Interviewer: The target is acyl carrier protein from Pseudomonadota: MLRDLILDFLRQQPELDQQKLATPGVRMKELGLDSLGLVEMLFEVEDRYGFQIEEPMRYADMTLDEVVADLEKAVSARARGPAPEPGSGMADGRLPDASA

The starting nanobody, numbered sequentially like the target, is: QVQLQESGGGLVQAGDSLRLSCTTSGSTERFRAMGWFRQAPGEEREFGASITRGRAEMYADSVKGRFTISRDNAKNTVYLQMNSLKAEDTAVYYCAARDDAPRRDGEPSTYWGQGTQVTVSS

The two are predicted to dock like this:
Amino acid sequence: MLRDLILDFLRQQPELDQQKLATPGVRMKELGLDSLGLVEMLFEVEDRYGFQIEEPMRYADMTLDEVVADLEKAVSARARGPAPEPGSGMADGRLPDASA
Amino acid sequence: QVQLQESGGGLVQAGDSLRLSCTTSGSTERFRAMGWFRQAPGEEREFGASITRGRAEMYADSVKGRFTISRDNAKNTVYLQMNSLKAEDTAVYYCAARDDAPRRDGEPSTYWGQGTQVTVSS
Repeated sequence: MLRDLILDFLRQQPELDQQKLATPGVRMKELGLDSLGLVEMLFEVEDRYGFQIEEPMRYADMTLDEVVADLEKAVSARARGPAPEPGSGMADGRLPDASA
Repeated sequence: QVQLQESGGGLVQAGDSLRLSCTTSGSTERFRAMGWFRQAPGEEREFGASITRGRAEMYADSVKGRFTISRDNAKNTVYLQMNSLKAEDTAVYYCAARDDAPRRDGEPSTYWGQGTQVTVSS
């Protein structure tokens, strides 16, 4: 699950206050995770779910619950919509369904 | 103690290219992620680009398609190739690296370079 992936990453970061990690409402930047650490976390999500995260720095001001909800929404939107492969349909043109 | 040394900054014209280098005092394999950040006068430091040990790349939307981050582990160096430069790219560019080693008391998790100035005139 996406939440478990993020929690596993955060628990492995020696600089984080693990008590704050268990506290609702604490923002990512307040955990002691710097901007590069945040980007590293987002890399783990991209690798697991195979999509590209946009505007990665906006997550710094979010709580863990907000980060999970937003990323779950992005993963869900990718699964519902047509596959983002228009550039890859060159040879046989396996175009996704054009439905909304 | 990890030291990061940036180089390659300078004054260029809009549309020009520059390549920044960041050399570490130890193996780049020790860092889980390395990246480039920038700070224009009067603004907060802003993410530019990052690369992992496994060479996954991430970019701020403002530089995507124009900047390319890369690494040369044999030289302990990370590069930022900056193409199609704009006046808005004018900033001090900082290299950063996240240490994989356990943090000691008083040691940061992320090391920063001193910065290199990039100035793009129109």

Designer: Every structure and binding outcome here is computed, with no experiment behind it.

Interviewer: Might the G106D variant be expected to bind the target more poorly?

Designer: No, it should bind better, and it becomes the current lead. Position 106 is in the binder's CDR3 loop, where neither glycine nor aspartate makes a steady target contact. Aspartate could restrict the loop's flexibility, but the contacts don't explain the gain.

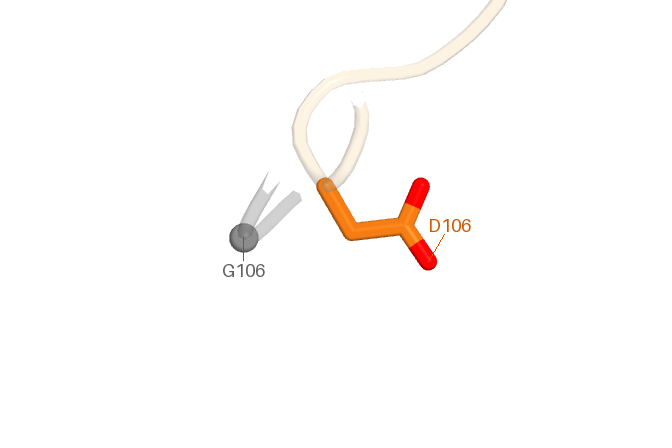
G106D, with the old side chain gray and the new one orange; target residues, blue in these close-ups, are too distant to appear. Each close-up shows one of several predicted models, with close polar atoms joined by dashes; the text goes by what most predictions agree on, which may be fewer bonds.

Interviewer: Real talk, is R32K+E57T bad news for binding?

Designer: No, good news: predicted binding rises, and both replacements stay. In CDR1, K32 keeps arginine's salt bridge to the target's E40 but loses its hydrogen bond to Q13. In CDR2, E57 grazes the target's F43 and E46, while T57 grazes only F43. Removing a negative charge near E46 may ease repulsion, though neither replacement is isolated.

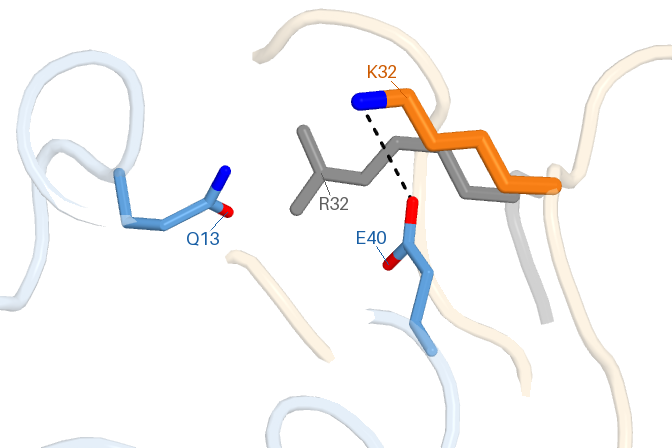
R32K beside the target's Q13 and E40.

Interviewer: Explain what R98Q+S109Q does to binding.

Designer: It severely impairs predicted binding, so the current lead stands. In the lead's CDR3, R98 forms salt bridges with the target's E15, D34 and E40, hydrogen-bonds to Q13 and rests against L36 and G37. The binder's S109 hydrogen-bonds to E15. The variant has no reliable docked position. Neutral glutamine cannot balance that acidic cluster, a likely cause, although Q109 may contribute.

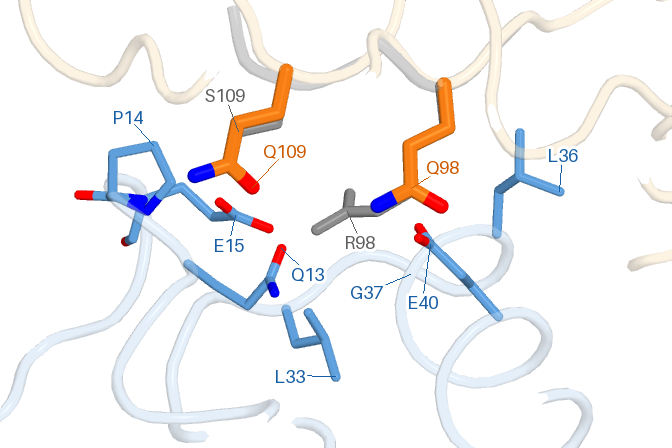
R98Q+S109Q laid onto the earlier design's pose, near the target's Q13, E15, L36 and E40.

Interviewer: Is the S109V+T110N variant worse at binding than the current lead?

Designer: Yes, it is predicted to be worse and is set aside. In CDR3, V109 leans on the target's P14 and E15 but lacks serine's hydrogen bond to E15. N110 keeps threonine's bond to the target's D34 and adds contact with L36, while the binder's K32 gains a salt bridge to E44. The lost hydrogen bond may outweigh those additions.

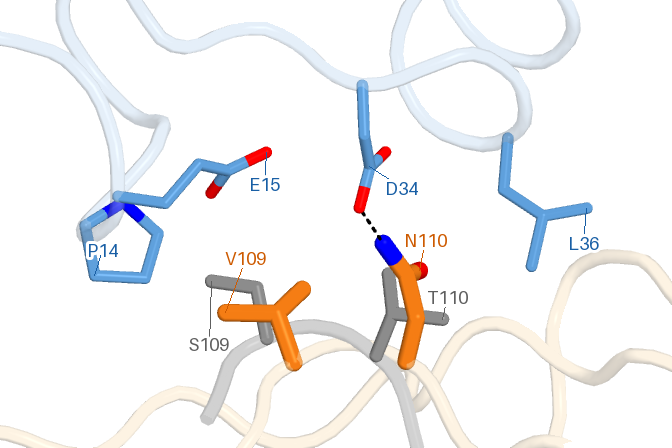
S109V+T110N with the target's P14, E15, D34 and L36.

Interviewer: Should we expect poorer binding from T57M+S109N?

Designer: Yes, poorer binding is expected, and the lead is unchanged. The binder's M57 only brushes the target's F43 and Q52. N109 keeps the hydrogen bond to the target's E15 and lies against it, and the binder's K32 again reaches E44. No obvious lost contact accounts for the decline.

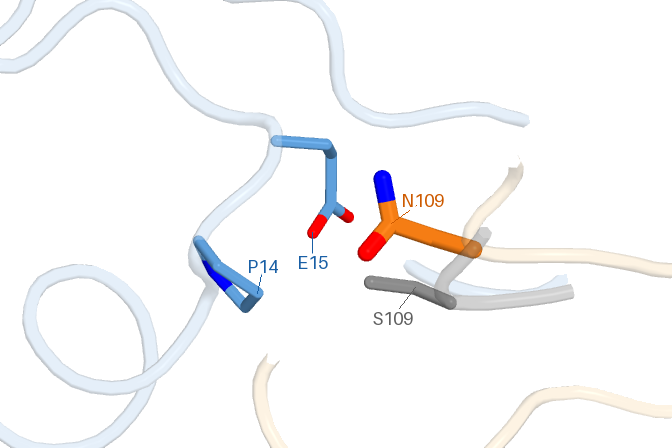
S109N near the target's P14 and E15.

Interviewer: Is T52R+R98L bad news for binding?

Designer: Yes, predicted binding suffers, so neither is kept. In CDR2, R52 stays against the target's F43 and adds salt bridges to E40 and E44. But L98 only presses on L36 and E40, giving up all of arginine's polar bonds, and the binder's K32 loses its bridge to E40. A positive charge elsewhere apparently cannot substitute for R98.

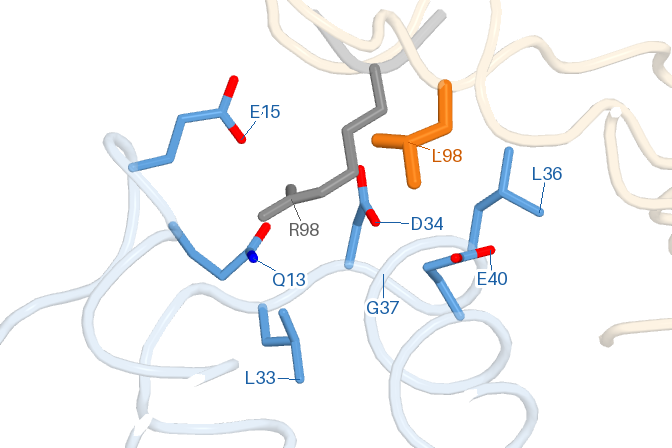
R98L among the target's Q13, E15, D34, L36 and E40.

Interviewer: What does G35D+Y59E do to binding?

Designer: It greatly impairs modelled binding and is dropped. In the lead, G35 of CDR1 just grazes the target's L36, and Y59 of CDR2 grazes P56. The variant finds no convincing pose. Aspartate would put charge and bulk beside a hydrophobic side chain, and both replacements add negative charge against an acidic target, so either could be responsible.

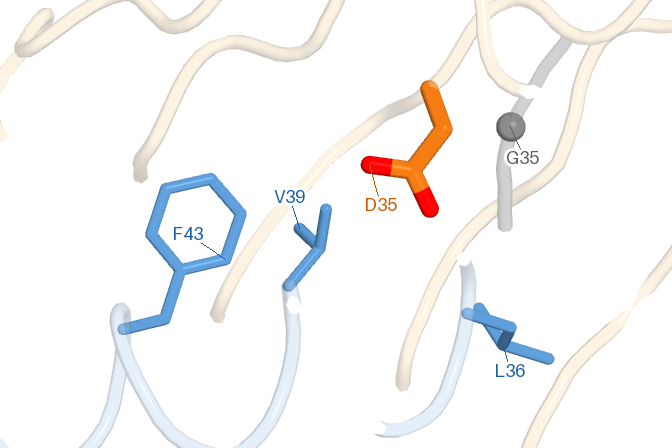
G35D with the target's L36, V39 and F43.

Interviewer: Is G35R+A97S worse at binding than the current lead?

Designer: Yes, far worse by prediction, and the lead holds. The binder's G35 and, in CDR3, A97 both lightly touch the target's L36; after replacement, the complex cannot be placed with confidence. Variants with either charge at 35 fare badly, suggesting limited room or a dislike of charge there, though each carries another replacement.

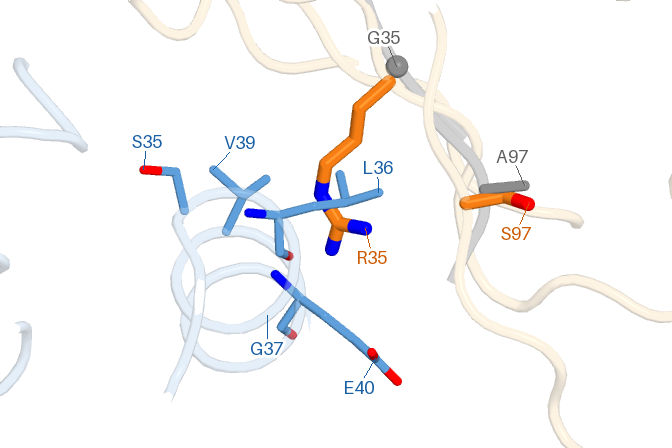
G35R+A97S laid onto the earlier design's pose, near the target's S35, L36, V39 and E40.

Interviewer: Might T52N+A56S be expected to bind more poorly?

Designer: No, it should bind better, and it takes over as the current lead. Both CDR2 positions lie against F43 on the target's helix, before and after, and the binder's A33 now settles against L36. Compact polar side chains may suit the edge of that aromatic ring, with acidic residues nearby. The pair shares the credit.

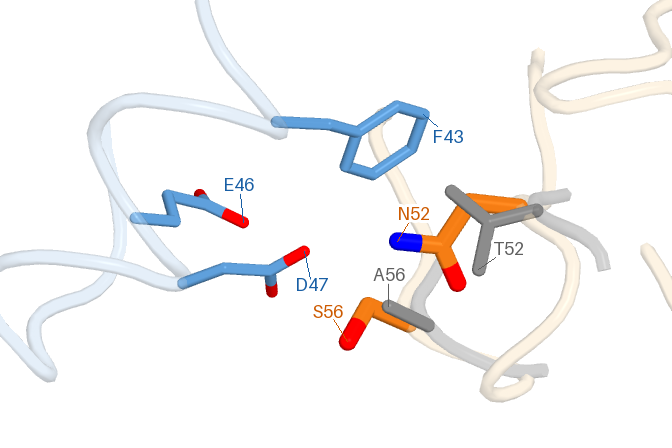
T52N+A56S around the target's F43, E46 and D47.

Interviewer: Real talk, is R55G bad news?

Designer: No, it's neutral news: predicted binding is about the same, and the lead keeps R55. Neither residue at this CDR2 position touches the target steadily. A positive charge without a partner seems to add little, even against an acidic protein.

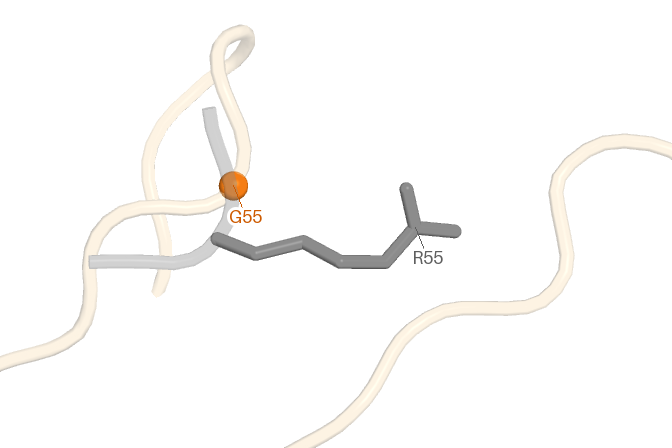
R55G, with no target residue close enough to be drawn.

Interviewer: Explain what Y59I+T110V does to binding.

Designer: It sharply impairs predicted binding and is not adopted. The binder's I59 skims the target's P56, as tyrosine does. V110 is shaped like threonine but has no hydroxyl, so the hydrogen bond to the target's D34 gives way to faint contact with D34 and L36. That is the clearest suspect, although losing the tyrosine could matter too.

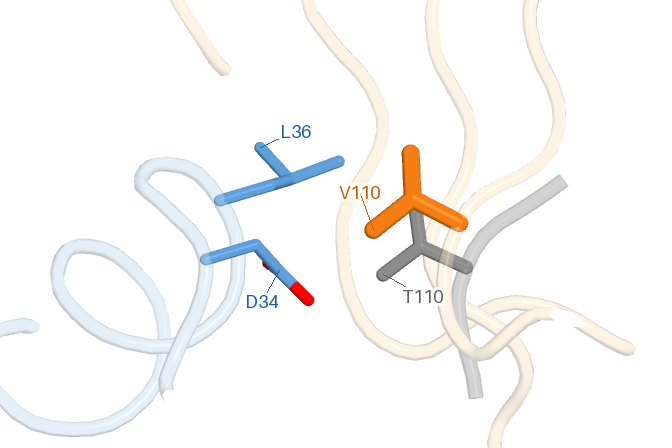
T110V beside the target's D34 and L36.

Interviewer: Does K32R+G35R bind worse than the current lead?

Designer: Yes, it is predicted to be much worse, and the lead stays. The lead's K32 bridges to the target's E40 and E44, and G35 sits close to L36; the variant has no dependable pose. The starting design docks with R32, so suspicion falls mainly on R35, which presumably crowds L36.

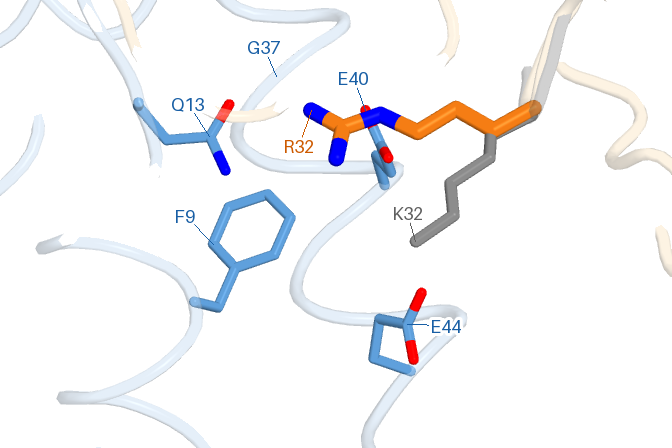
K32R laid onto the earlier design's pose, near the target's Q13, E40 and E44.

Interviewer: Might S50H+I51F be expected to bind more poorly?

Designer: Yes, much poorer binding is expected, so both are discarded. In the lead's CDR2, S50 nestles against the target's F43 and I51 brushes it. With rings at both positions, no credible docking emerges. They may overfill the space F43 occupies or distort the binder's own packing.

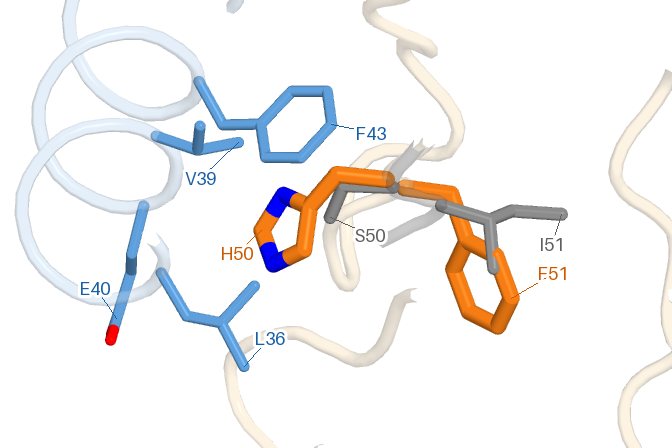
S50H+I51F laid onto the earlier design's pose, near the target's L36, V39, E40 and F43.

Interviewer: Is N52K bad news for binding?

Designer: Yes, predicted binding suffers, and N52 remains. The binder's lysine keeps contact with the target's F43 and even adds a salt bridge to D47. Exposed salt bridges often repay little of the cost of immobilizing a long side chain. Together with the T52R variant, this suggests that 52 prefers something short and neutral.

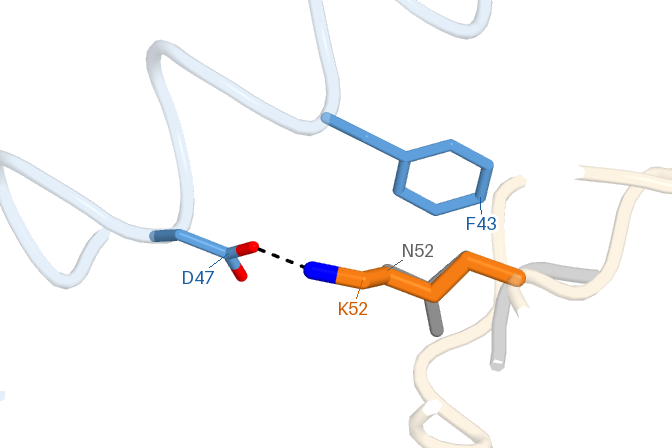
N52K with the target's F43 and D47.

Interviewer: What does A33V+M34I do to binding?

Designer: It enhances predicted binding, making this the current lead. In CDR1, A33 contacts only the target's L36, whereas V33 reaches L36, E40 and F43. The binder's I34 loses methionine's faint touch on L36. Valine's branches plausibly fill a gap along the target's helix, though I34 could help from within the fold.

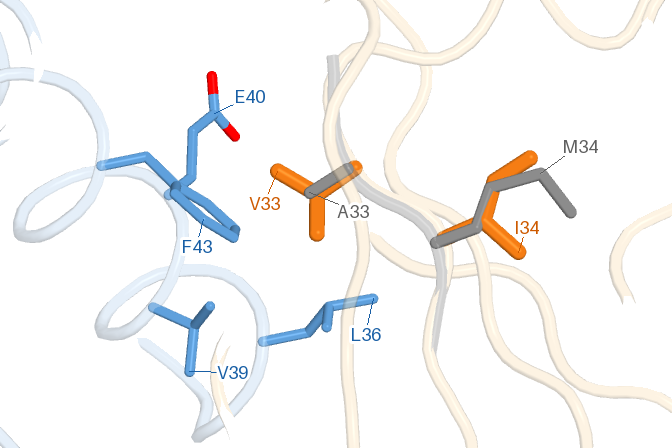
A33V+M34I facing the target's L36, V39, E40 and F43.

Interviewer: Is K32R+R98F worse at binding than the current lead?

Designer: Yes, far worse in the prediction, and it goes no further. The binder's R32 keeps the bridge to the target's E40 and adds E44. F98 covers L36, G37 and E40 but forfeits the bond to Q13 and the bridges to E15, D34 and E40. As with leucine, hydrophobic contact seems a poor trade for arginine's charge.

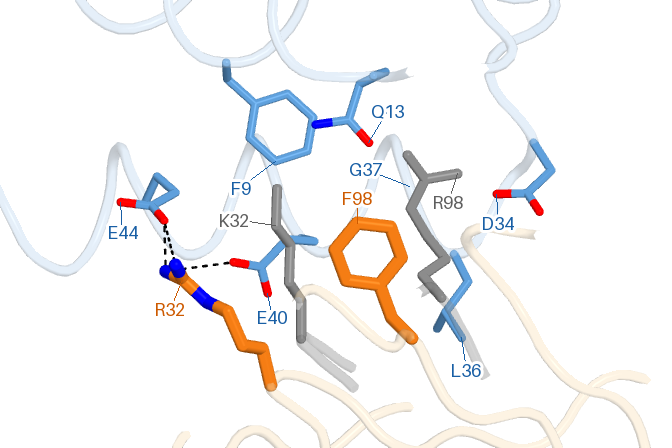
K32R+R98F among the target's Q13, D34, L36, E40 and E44.

Interviewer: Might V33A+P102V be expected to bind more poorly?

Designer: Yes, poorer binding is expected, so the lead is retained. The binder's A33 keeps the target's L36 but loses E40 and F43, while its M58 gains contact with V39. Position 102 in CDR3 has no steady contact either way. This supports valine at 33, although removing proline might also loosen the loop.

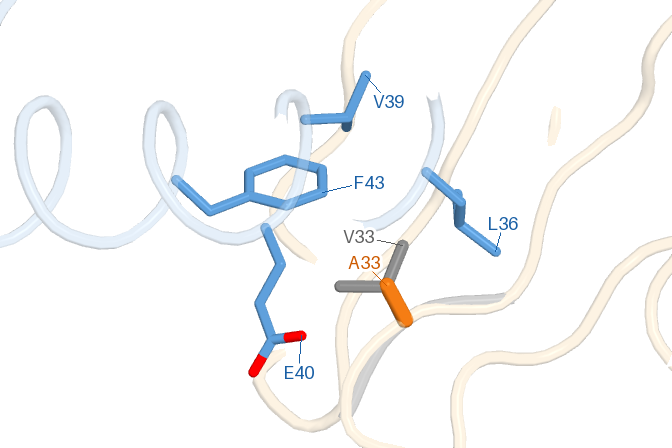
V33A with the target's L36, V39, E40 and F43.

Interviewer: Real talk, is E107I+T110N bad news for binding?

Designer: Yes, predicted binding suffers, and neither is carried forward. CDR3 position 107 makes no lasting target contact with either residue. N110 preserves the hydrogen bond to the target's D34 and adds contact with L36, so the contacts leave the decline unexplained. Both variants containing N110 fall short, but neither isolates it.

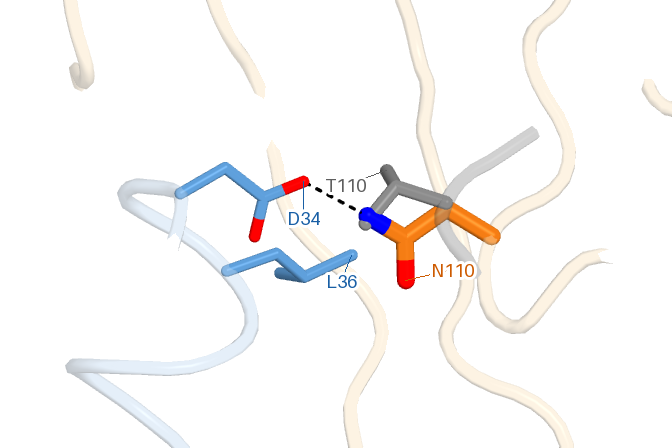
T110N beside the target's D34 and L36.

Interviewer: Which design comes out best overall?

Designer: The one carrying R32K+A33V+M34I+T52N+A56S+E57T+G106D. It is predicted to bind far better than the start, with moderate confidence in the interface.

Its sequence is: QVQLQESGGGLVQAGDSLRLSCTTSGSTERFKVIGWFRQAPGEEREFGASINRGRSTMYADSVKGRFTISRDNAKNTVYLQMNSLKAEDTAVYYCAARDDAPRRDDEPSTYWGQGTQVTVSS

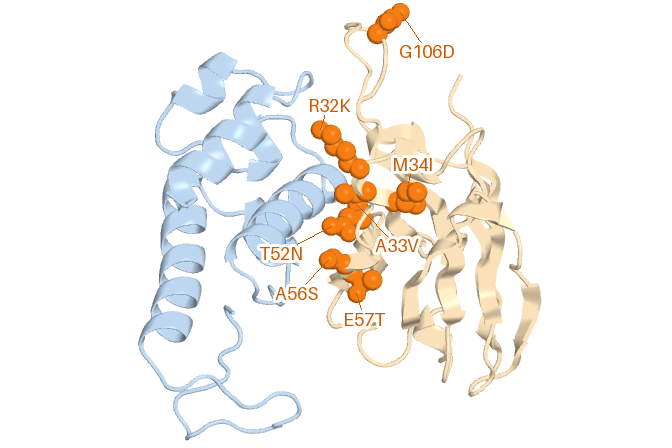
The final complex, with the target pale blue, the binder pale orange and side chains that differ from the start as orange spheres.

Interviewer: What does this target want from a binder?

Designer: The predictions favor well-placed polar partners for its acidic patch and a snug fit along its helix. The binder's R98 meets the target's E15, D34 and E40, while K32 also pairs with E40. Small hydroxyl side chains, S109 and T110, hydrogen-bond to the target's E15 and D34.

Along the helix, the binder's V33 fits against L36 and F43, and its compact S50, N52 and S56 surround F43. Further hydrophobic contact comes from the binder's framework F37 on L36, framework F47 on V39 and M57, and CDR2's M58 on L42, F43 and P56, though no variant tests those positions.

The predictions argue against neutral residues at binder position 98, charge or bulk at 35, rings at 50 and 51, long positive side chains at 52, and losing the hydroxyls at 109 and 110. Most of that evidence comes from paired replacements, so individual blame is tentative. An extra salt bridge alone is no reason to expect better binding.